Scientist: This site on a CopC domain-containing protein from Limnohabitans mixes small alanines and greasy side chains with glutamines, glutamates and arginines. How does a minibinder cover the nonpolar parts without stranding the polar ones?

The target is: MMRWVSWLPTPVLALGLCAPAIHVQAFELVSVQEMQASLAAAEPLSAKTAAVPGAPQIEIVYPKLDAPVASPTAIQLMFVPAASSVVRPETFKVLYGRLRIDITQRLINVAKVTAEGINVKEASLPKGTHRLLISIEDLQGRQGIKSLDFEIK

The starting binder is: DRYERARRAFGPAFLIFVSQGLLRDDQYYDSFFENFLERVRDLGFDSEEEARAMFEALYEEYKSLQ

In silico complex, binder last:
């Protein structure tokens, strides 16, 4: 009769138990310092949005612009291309305030940009006045631009 | 005096940027300088070099106030 030496098992294969947890949480979109610096900066002299015929439209679903907004807030944008046109999601860009600080990466780190838009569930901003300049292109290189001014209570 | 006009227009911004140490970061420095440069062209500056010299003089002035 063979006797087996009782080897306690090799380390448990726990690799299948270490699935990464995906969690969604509020993130700081801009700092108090960025807001204050932007508000103190000079208004750009030639900051006009010119409509390009046939460019995509950008609709702001959230935040609602009719009253001051609580923080954190959803940021939900819809891209509405002209008939027979398609949005290029990789051209998505967001500039913050009078300094035009590029904050695009902060948004795409927490949400996917698609041809239909972007949905950020909870973005934190300090109390005060904020401005976003949002842009997107279609396949023909036509740029749609939308300015969003809002107040955080 | 162009310096006084620039100080009047940008003094509040310099105060915030300097007091918060923001101009030590190249990204904020470049953003503020571009904002400054775009505006001071209405003051009659013909070169970016001259505008930068004034920007740096204002920066030094507001650092000395801290």
């Amino acid at each position: 009769m063979m006797r087996w030496v009782s080897w306690l098992p090799t380390p448990v294969l726990a690799l299948g138990l270490c699935a990464p947890a995906i969690h969604v949480q509020a993130f700081e979109l801009v700092s108090v310092q960025e807001m204050q610096a932007s508000l103190a900066a000079a208004e750009p002299l030639s900051a006009k949005t010119a409509a390009v015929p046939g460019a995509p439209q950008i609709e702001i679903v959230y935040p609602k612009l009719d009253a001051p907004v609580a923080s954190p807030t959803a940021i939900q944008l819809m891209f509405v291309p002209a008939a027979s046109s398609v949005v290029r999601p990789e051209t998505f860009k967001v500039l913050y305030g009078r300094l035009r600080i590029d904050i695009t990466q902060r948004l795409i780190n927490v949400a996917k940009v698609t041809a239909e838009g972007i949905n950020v569930k909870e973005a934190s901003l300090p109390k005060g006045t904020h401005r976003l300049l949002i842009s997107i292109e279609d396949l023909q290189g036509r740029q749609g631009i939308k300015s969003l001014d809002f107040e955080i209570k | 005096d162009r310096y006084e006009r620039a100080r009047r227009a940008f003094g509040p911004a310099f105060l915030i940027f300097v007091s918060q140490g923001l101009l030590r970061d190249d990204q904020y420095y470049d953003s503020f300088f571009e904002n400054f440069l775009e505006r001071v062209r209405d003051l009659g500056f013909d070169s970016e070099e001259e505008a930068r010299a004034m920007f740096e003089a204002l920066y030094e002035e507001y650092k000395s106030l801290q």

Colleague: Every structure and outcome here comes from computer prediction, not from measurement. Each mutant is compared with the parent sequence, the best binder so far.

Scientist: Binder Glu38, in helix 3, touches target Pro44 and forms a salt bridge with target Arg100. What about isoleucine in place of Glu38?

Colleague: Predicted binding is stronger, and the change is kept. Ile38 meets target Ala42 and Pro44, while binder Ser31 and Arg39 gain hydrogen bonds to the target's backbone. Nonpolar contact with this loop seems worth more than the salt bridge.

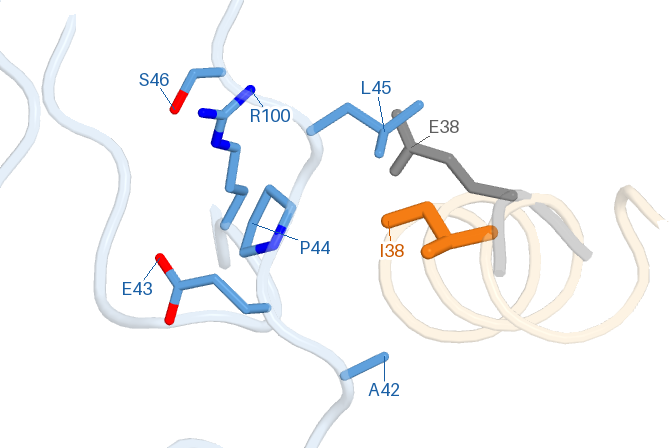
Isoleucine (orange) in place of Glu38 (gray), near target Ala42, Pro44 and Arg100 (blue). Only one of the repeated predictions is pictured each time, with dashes for its possible hydrogen bonds; a bond that most other predictions lack is treated as absent in the text.

Scientist: And aspartate in place of Ile16, which rests against target Gln36 from helix 1?

Colleague: That is a poorer predicted binder. Asp16 only grazes target Gln36 and Ala40; a short, charged side chain probably covers this helix poorly.

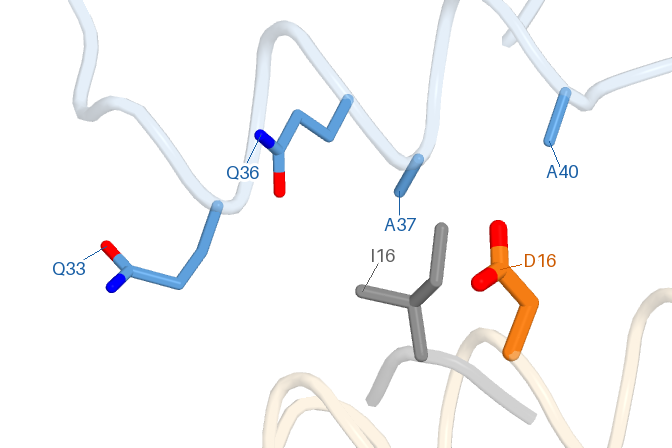
Aspartate in place of Ile16, near target Gln36 and Ala40.

Scientist: Take glutamate in place of Pro12, lysine in place of Leu22, aspartate in place of Asn35 and threonine in place of Arg39. Pro12 has no steady contact, Leu22 touches target Gln33, and Asn35 and Arg39 hydrogen-bond to the target's backbone around Ala42.

Colleague: Predicted binding is much weaker, with no reliable placement of the binder. New charges at contact positions 22 and 35 may be costly, but the changes cannot be separated.

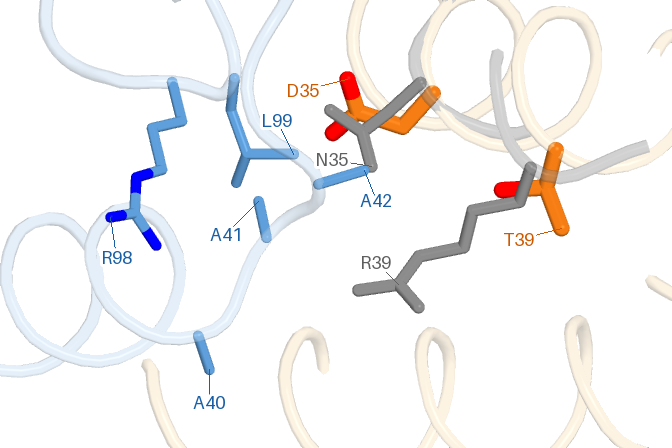
Aspartate in place of Asn35 and threonine in place of Arg39, overlaid on the parent's pose near target Ala40, Ala42 and Leu99.

Scientist: What of lysine in place of Phe17, proline in place of Ser19, glutamate in place of Gly21 and glutamate in place of Asp46? Only Phe17 has steady contacts, with target Glu34 and Ala37.

Colleague: Predicted binding is improved, and all four are carried forward. Lys17 meets target Ala40, Pro19 and Glu21 reach target Gln33, and Glu46 stays clear. Binder Phe14 now covers target Ala40, Ala41 and Leu99, so the benefit may come from broader repacking.

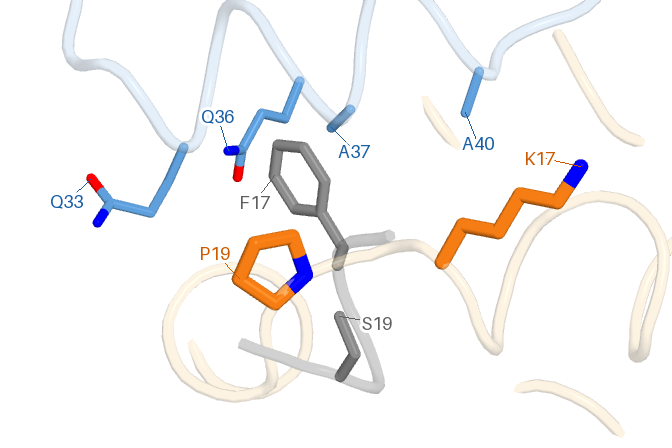
Lysine in place of Phe17 and proline in place of Ser19, near target Gln33 and Ala40, with the old binder overlaid on the new pose.

Scientist: Binder Ser31 touches target Leu99 and hydrogen-bonds to its backbone. How about proline in place of Ser31?

Colleague: Predicted binding is essentially unchanged, so the parent sequence stays. Pro31 lies against target Leu99 and Ile101, perhaps offsetting the lost bond with nonpolar contact.

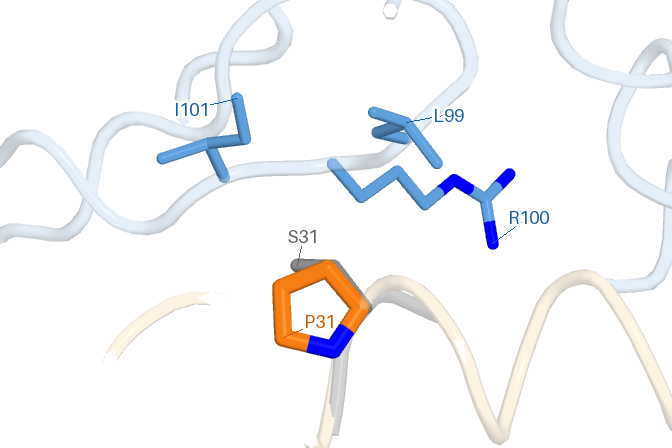
Proline in place of Ser31, near target Leu99 and Ile101.

Scientist: And glutamate in place of Arg8, a helix 1 residue with no lasting target contact?

Colleague: The prediction hardly moves. Glu8 also stays off the target, presumably why reversing the charge matters little.

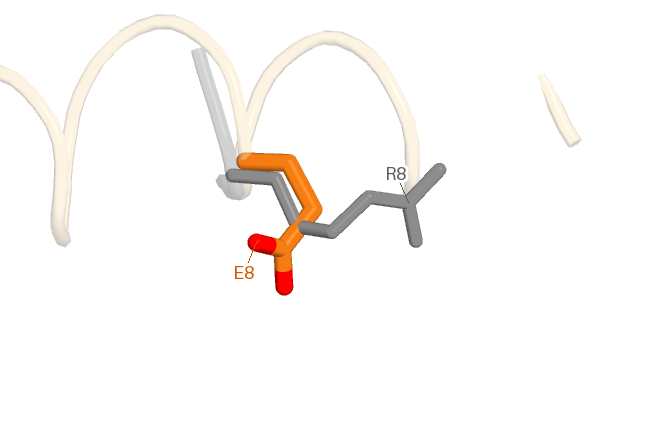
Glutamate in place of Arg8, with no target residue close enough to draw.

Scientist: Consider alanine in place of Phe14, arginine in place of Glu21, glutamine in place of the binder's Glu34 and methionine in place of Arg39. Phe14 covers target Ala40, Ala41 and Leu99, Glu21 touches target Gln33, and Arg39 bonds to target Ala40's backbone; position 34 is free.

Colleague: This is computed to be strongly unfavorable. Arg21 hydrogen-bonds to target Gln33, Met39 touches target Ala42, and neither Ala14 nor Gln34 holds a contact. Uncovering the nonpolar patch beneath the ring is a likely cause, though not isolated.

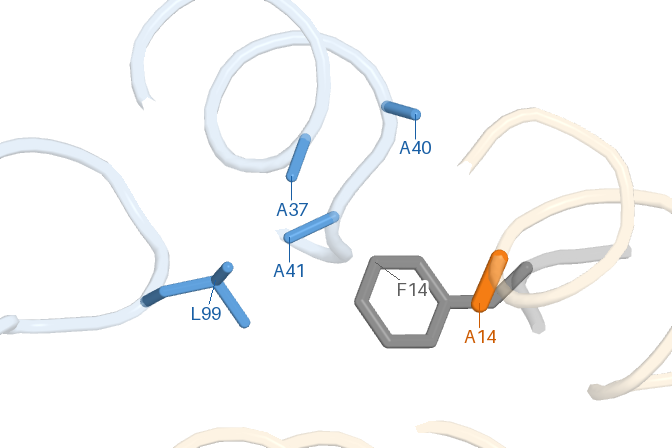
Alanine in place of Phe14, near target Ala40, Ala41 and Leu99.

Scientist: Suppose we have glutamine in place of Ser31, alanine in place of Asn35 and lysine in place of Arg39. The old residues bond to the target's backbone at Leu99, Ala42 and Ala40, respectively.

Colleague: Predicted binding stays about level. All three bonds go, but Gln31 touches target Leu99 and Ile101, and binder Glu21 gains a hydrogen bond to target Gln33. Those backbone bonds appear replaceable.

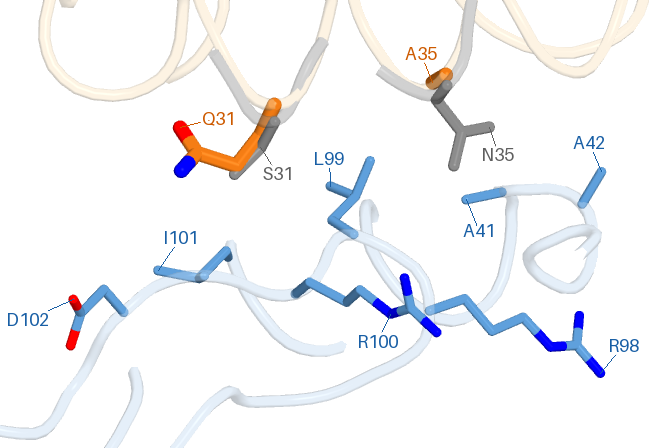
Glutamine in place of Ser31 and alanine in place of Asn35, near target Ala42, Leu99 and Ile101.

Scientist: What about glutamine in place of Glu21, glutamate in place of Leu22 and alanine in place of Arg41? Glu21 and Leu22 touch target Gln33, Leu22 also meets target Glu34, and Arg41 reaches target Leu45.

Colleague: Predicted binding is sharply reduced, and the binder finds no convincing position. Glu22 might repel target Glu34, though the other changes could contribute.

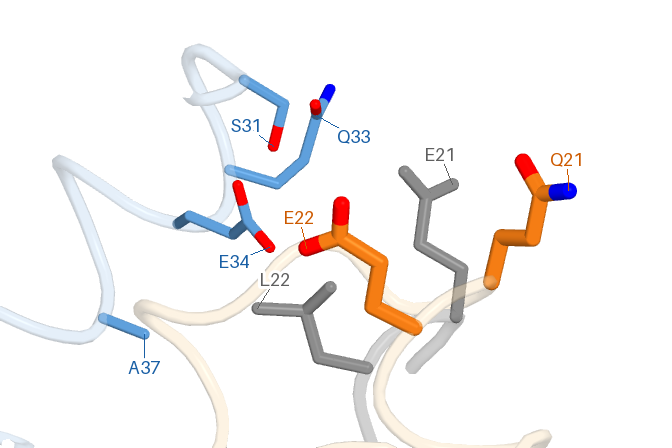
Glutamine in place of Glu21 and glutamate in place of Leu22, overlaid on the parent's pose near target Gln33 and Glu34.

Scientist: Now take serine in place of Lys17, alanine in place of Ser31 and glutamate in place of Ile38. Lys17 touches target Ala40, Ser31 bonds to target Leu99, and Ile38 covers target Ala42, Pro44 and Leu45.

Colleague: It is a far poorer predicted binder. Glu38 regains the salt bridge to target Arg100 and adds backbone hydrogen bonds, but Ala31 makes only glancing contacts, and binder Phe14, Val18 and Pro19 each lose one. The polar gains apparently cannot repay that lost packing.

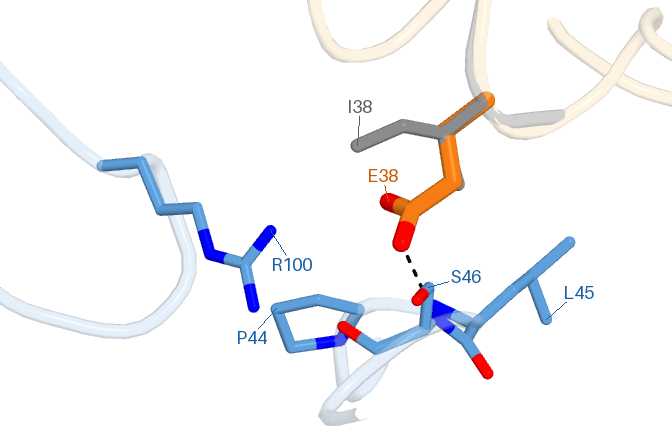
Glutamate in place of Ile38, near target Pro44, Leu45 and Arg100, with the old binder overlaid on the new pose.

Scientist: How about aspartate in place of Pro12, proline in place of Ser31 and valine in place of Arg39? Pro12 is free, while the others bond to the backbone of target Leu99 and Ala40.

Colleague: The combination is computed to be favorable and becomes the parent sequence. Pro31 meets target Leu99 and Ile101, Val39 skims target Ala42, and Asp12 stays clear. Pro31 alone made little difference, and the contacts do not explain the gain.

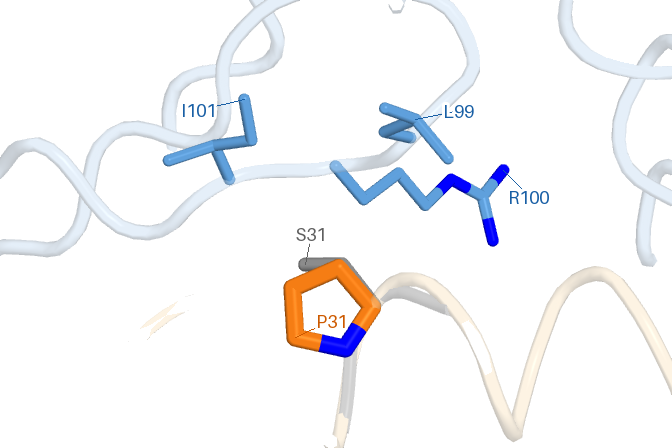
Proline in place of Ser31, beside target Leu99, Arg100 and Ile101.

Scientist: Consider serine in place of Ala13, alanine in place of Lys17, alanine in place of Pro31 and glutamate in place of Ile38. The first two sit by target Ala40, Pro31 touches target Leu99 and Ile101, and Ile38 covers target Pro44 and Leu45.

Colleague: Predicted binding is weaker. Ser13 and Ala17 only brush target Ala40, Ala31 loses target Leu99, and Glu38 trades packing for a bond to target Leu45's backbone. Thinner nonpolar coverage is a plausible cause.

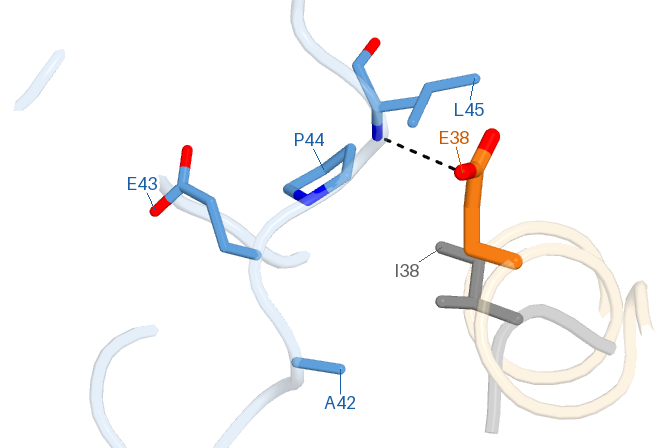
Glutamate in place of Ile38, near target Pro44 and Leu45.

Scientist: And serine in place of Pro19, the loop residue against target Gln33?

Colleague: Predicted binding is greatly reduced. Ser19 loses that contact, the binder shifts, and its Asn35 stops packing against target Ala42. Proline's rigid ring probably sets the loop's shape.

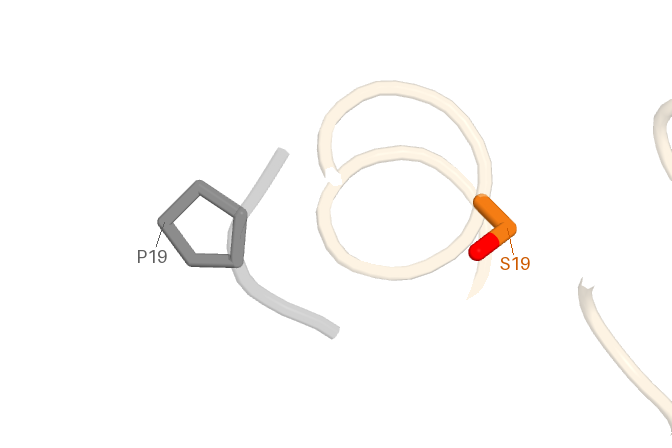
Serine in place of Pro19, with the old binder overlaid on the new pose and no target residue close enough to draw.

Scientist: What of aspartate in place of Glu21, isoleucine in place of Leu22, alanine in place of Val39 and glutamine in place of Arg41? The first pair touch target Gln33, Leu22 also meets target Glu34, Val39 skims target Ala42, and Arg41 touches target Leu45.

Colleague: That is computed to be unfavorable. Gln41 keeps its contact, but Asp21 scarcely reaches target Gln33, Ile22 loses target Glu34, and Ala39 falls short. Several small losses may add up.

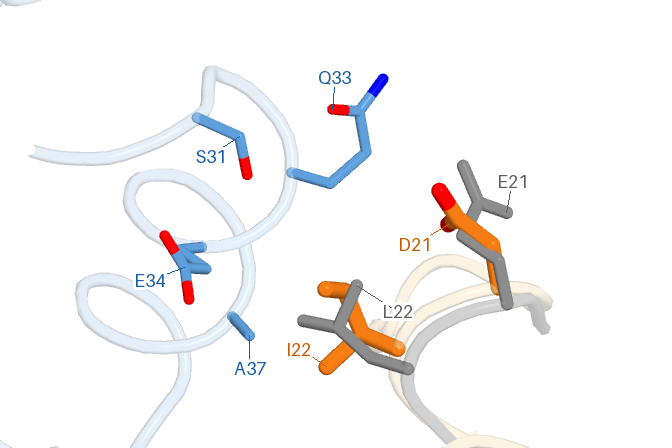
Aspartate in place of Glu21 and isoleucine in place of Leu22, near target Gln33 and Glu34.

Scientist: How does tyrosine in place of Pro19 fare, again beside target Gln33?

Colleague: Predicted binding is far weaker, without a trustworthy docked structure. Since small serine and bulky tyrosine both fare badly, proline's backbone constraint seems to matter more than size.

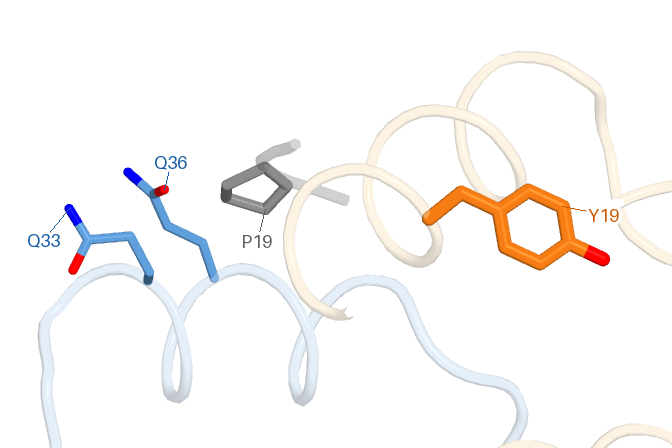
Tyrosine in place of Pro19, overlaid on the parent's pose near target Gln33 and Gln36.

Scientist: Take lysine in place of Glu21, leucine in place of Gln27 and lysine in place of Tyr28. Glu21 touches target Gln33, Gln27 hydrogen-bonds to target Arg106, and Tyr28 bonds to target Glu34 while resting against target Ile101.

Colleague: The mutant is a much poorer predicted binder, with no dependable pose. Losing the aromatic ring and both hydrogen-bonding groups could explain it, though no change is tested alone.

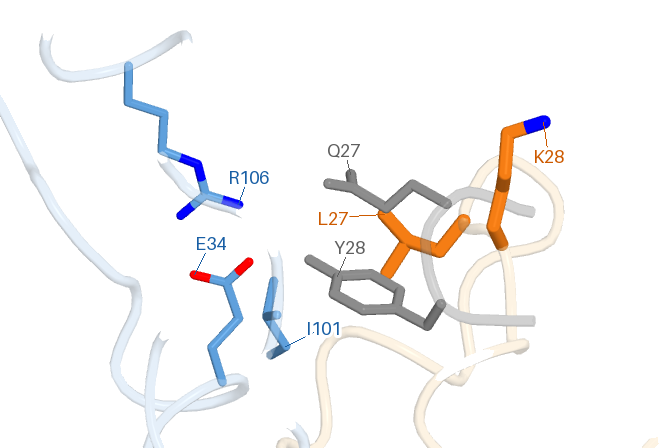
Leucine in place of Gln27 and lysine in place of Tyr28, overlaid on the parent's pose near target Glu34, Ile101 and Arg106.

Scientist: Which design is best overall?

Colleague: The parent sequence that gained Asp12, Pro31 and Val39. Its interface is confidently modelled, and its predicted binding is far stronger than at the start.

Its sequence is: DRYERARRAFGDAFLIKVPQELLRDDQYYDPFFENFLIVVRDLGFESEEEARAMFEALYEEYKSLQ

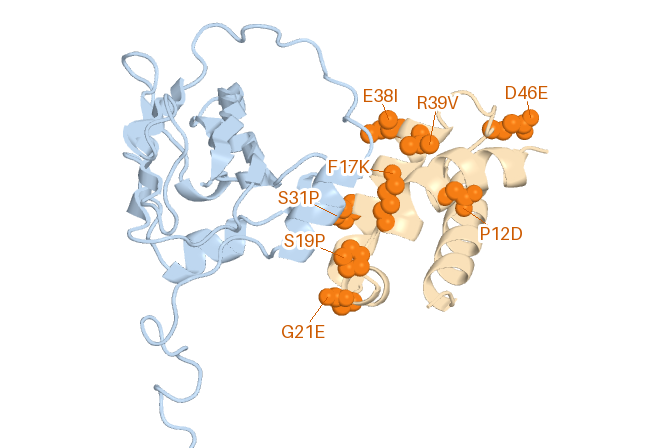
The final complex, with the target pale blue, the binder pale orange and side chains that differ from the start as orange spheres.

Scientist: So what does this target want?

Colleague: The predictions most directly favor binder Pro19 beside target Gln33, and nonpolar Ile38 against target Pro44 and Leu45. Combined changes also point to aromatic Phe14 over target Ala40, Ala41 and Leu99, and to Leu22 against target Gln33 and Glu34. They suggest keeping Tyr28 and Gln27 as hydrogen-bond partners for target Glu34 and Arg106. Binder position 31 accepts proline, serine or glutamine near target Leu99.

The predictions disfavor serine or tyrosine at binder position 19, aspartate at 16, glutamate at 38 and, less certainly, charge at 22 or alanine at 14. On the whole, they favor close nonpolar coverage over added polar bonds.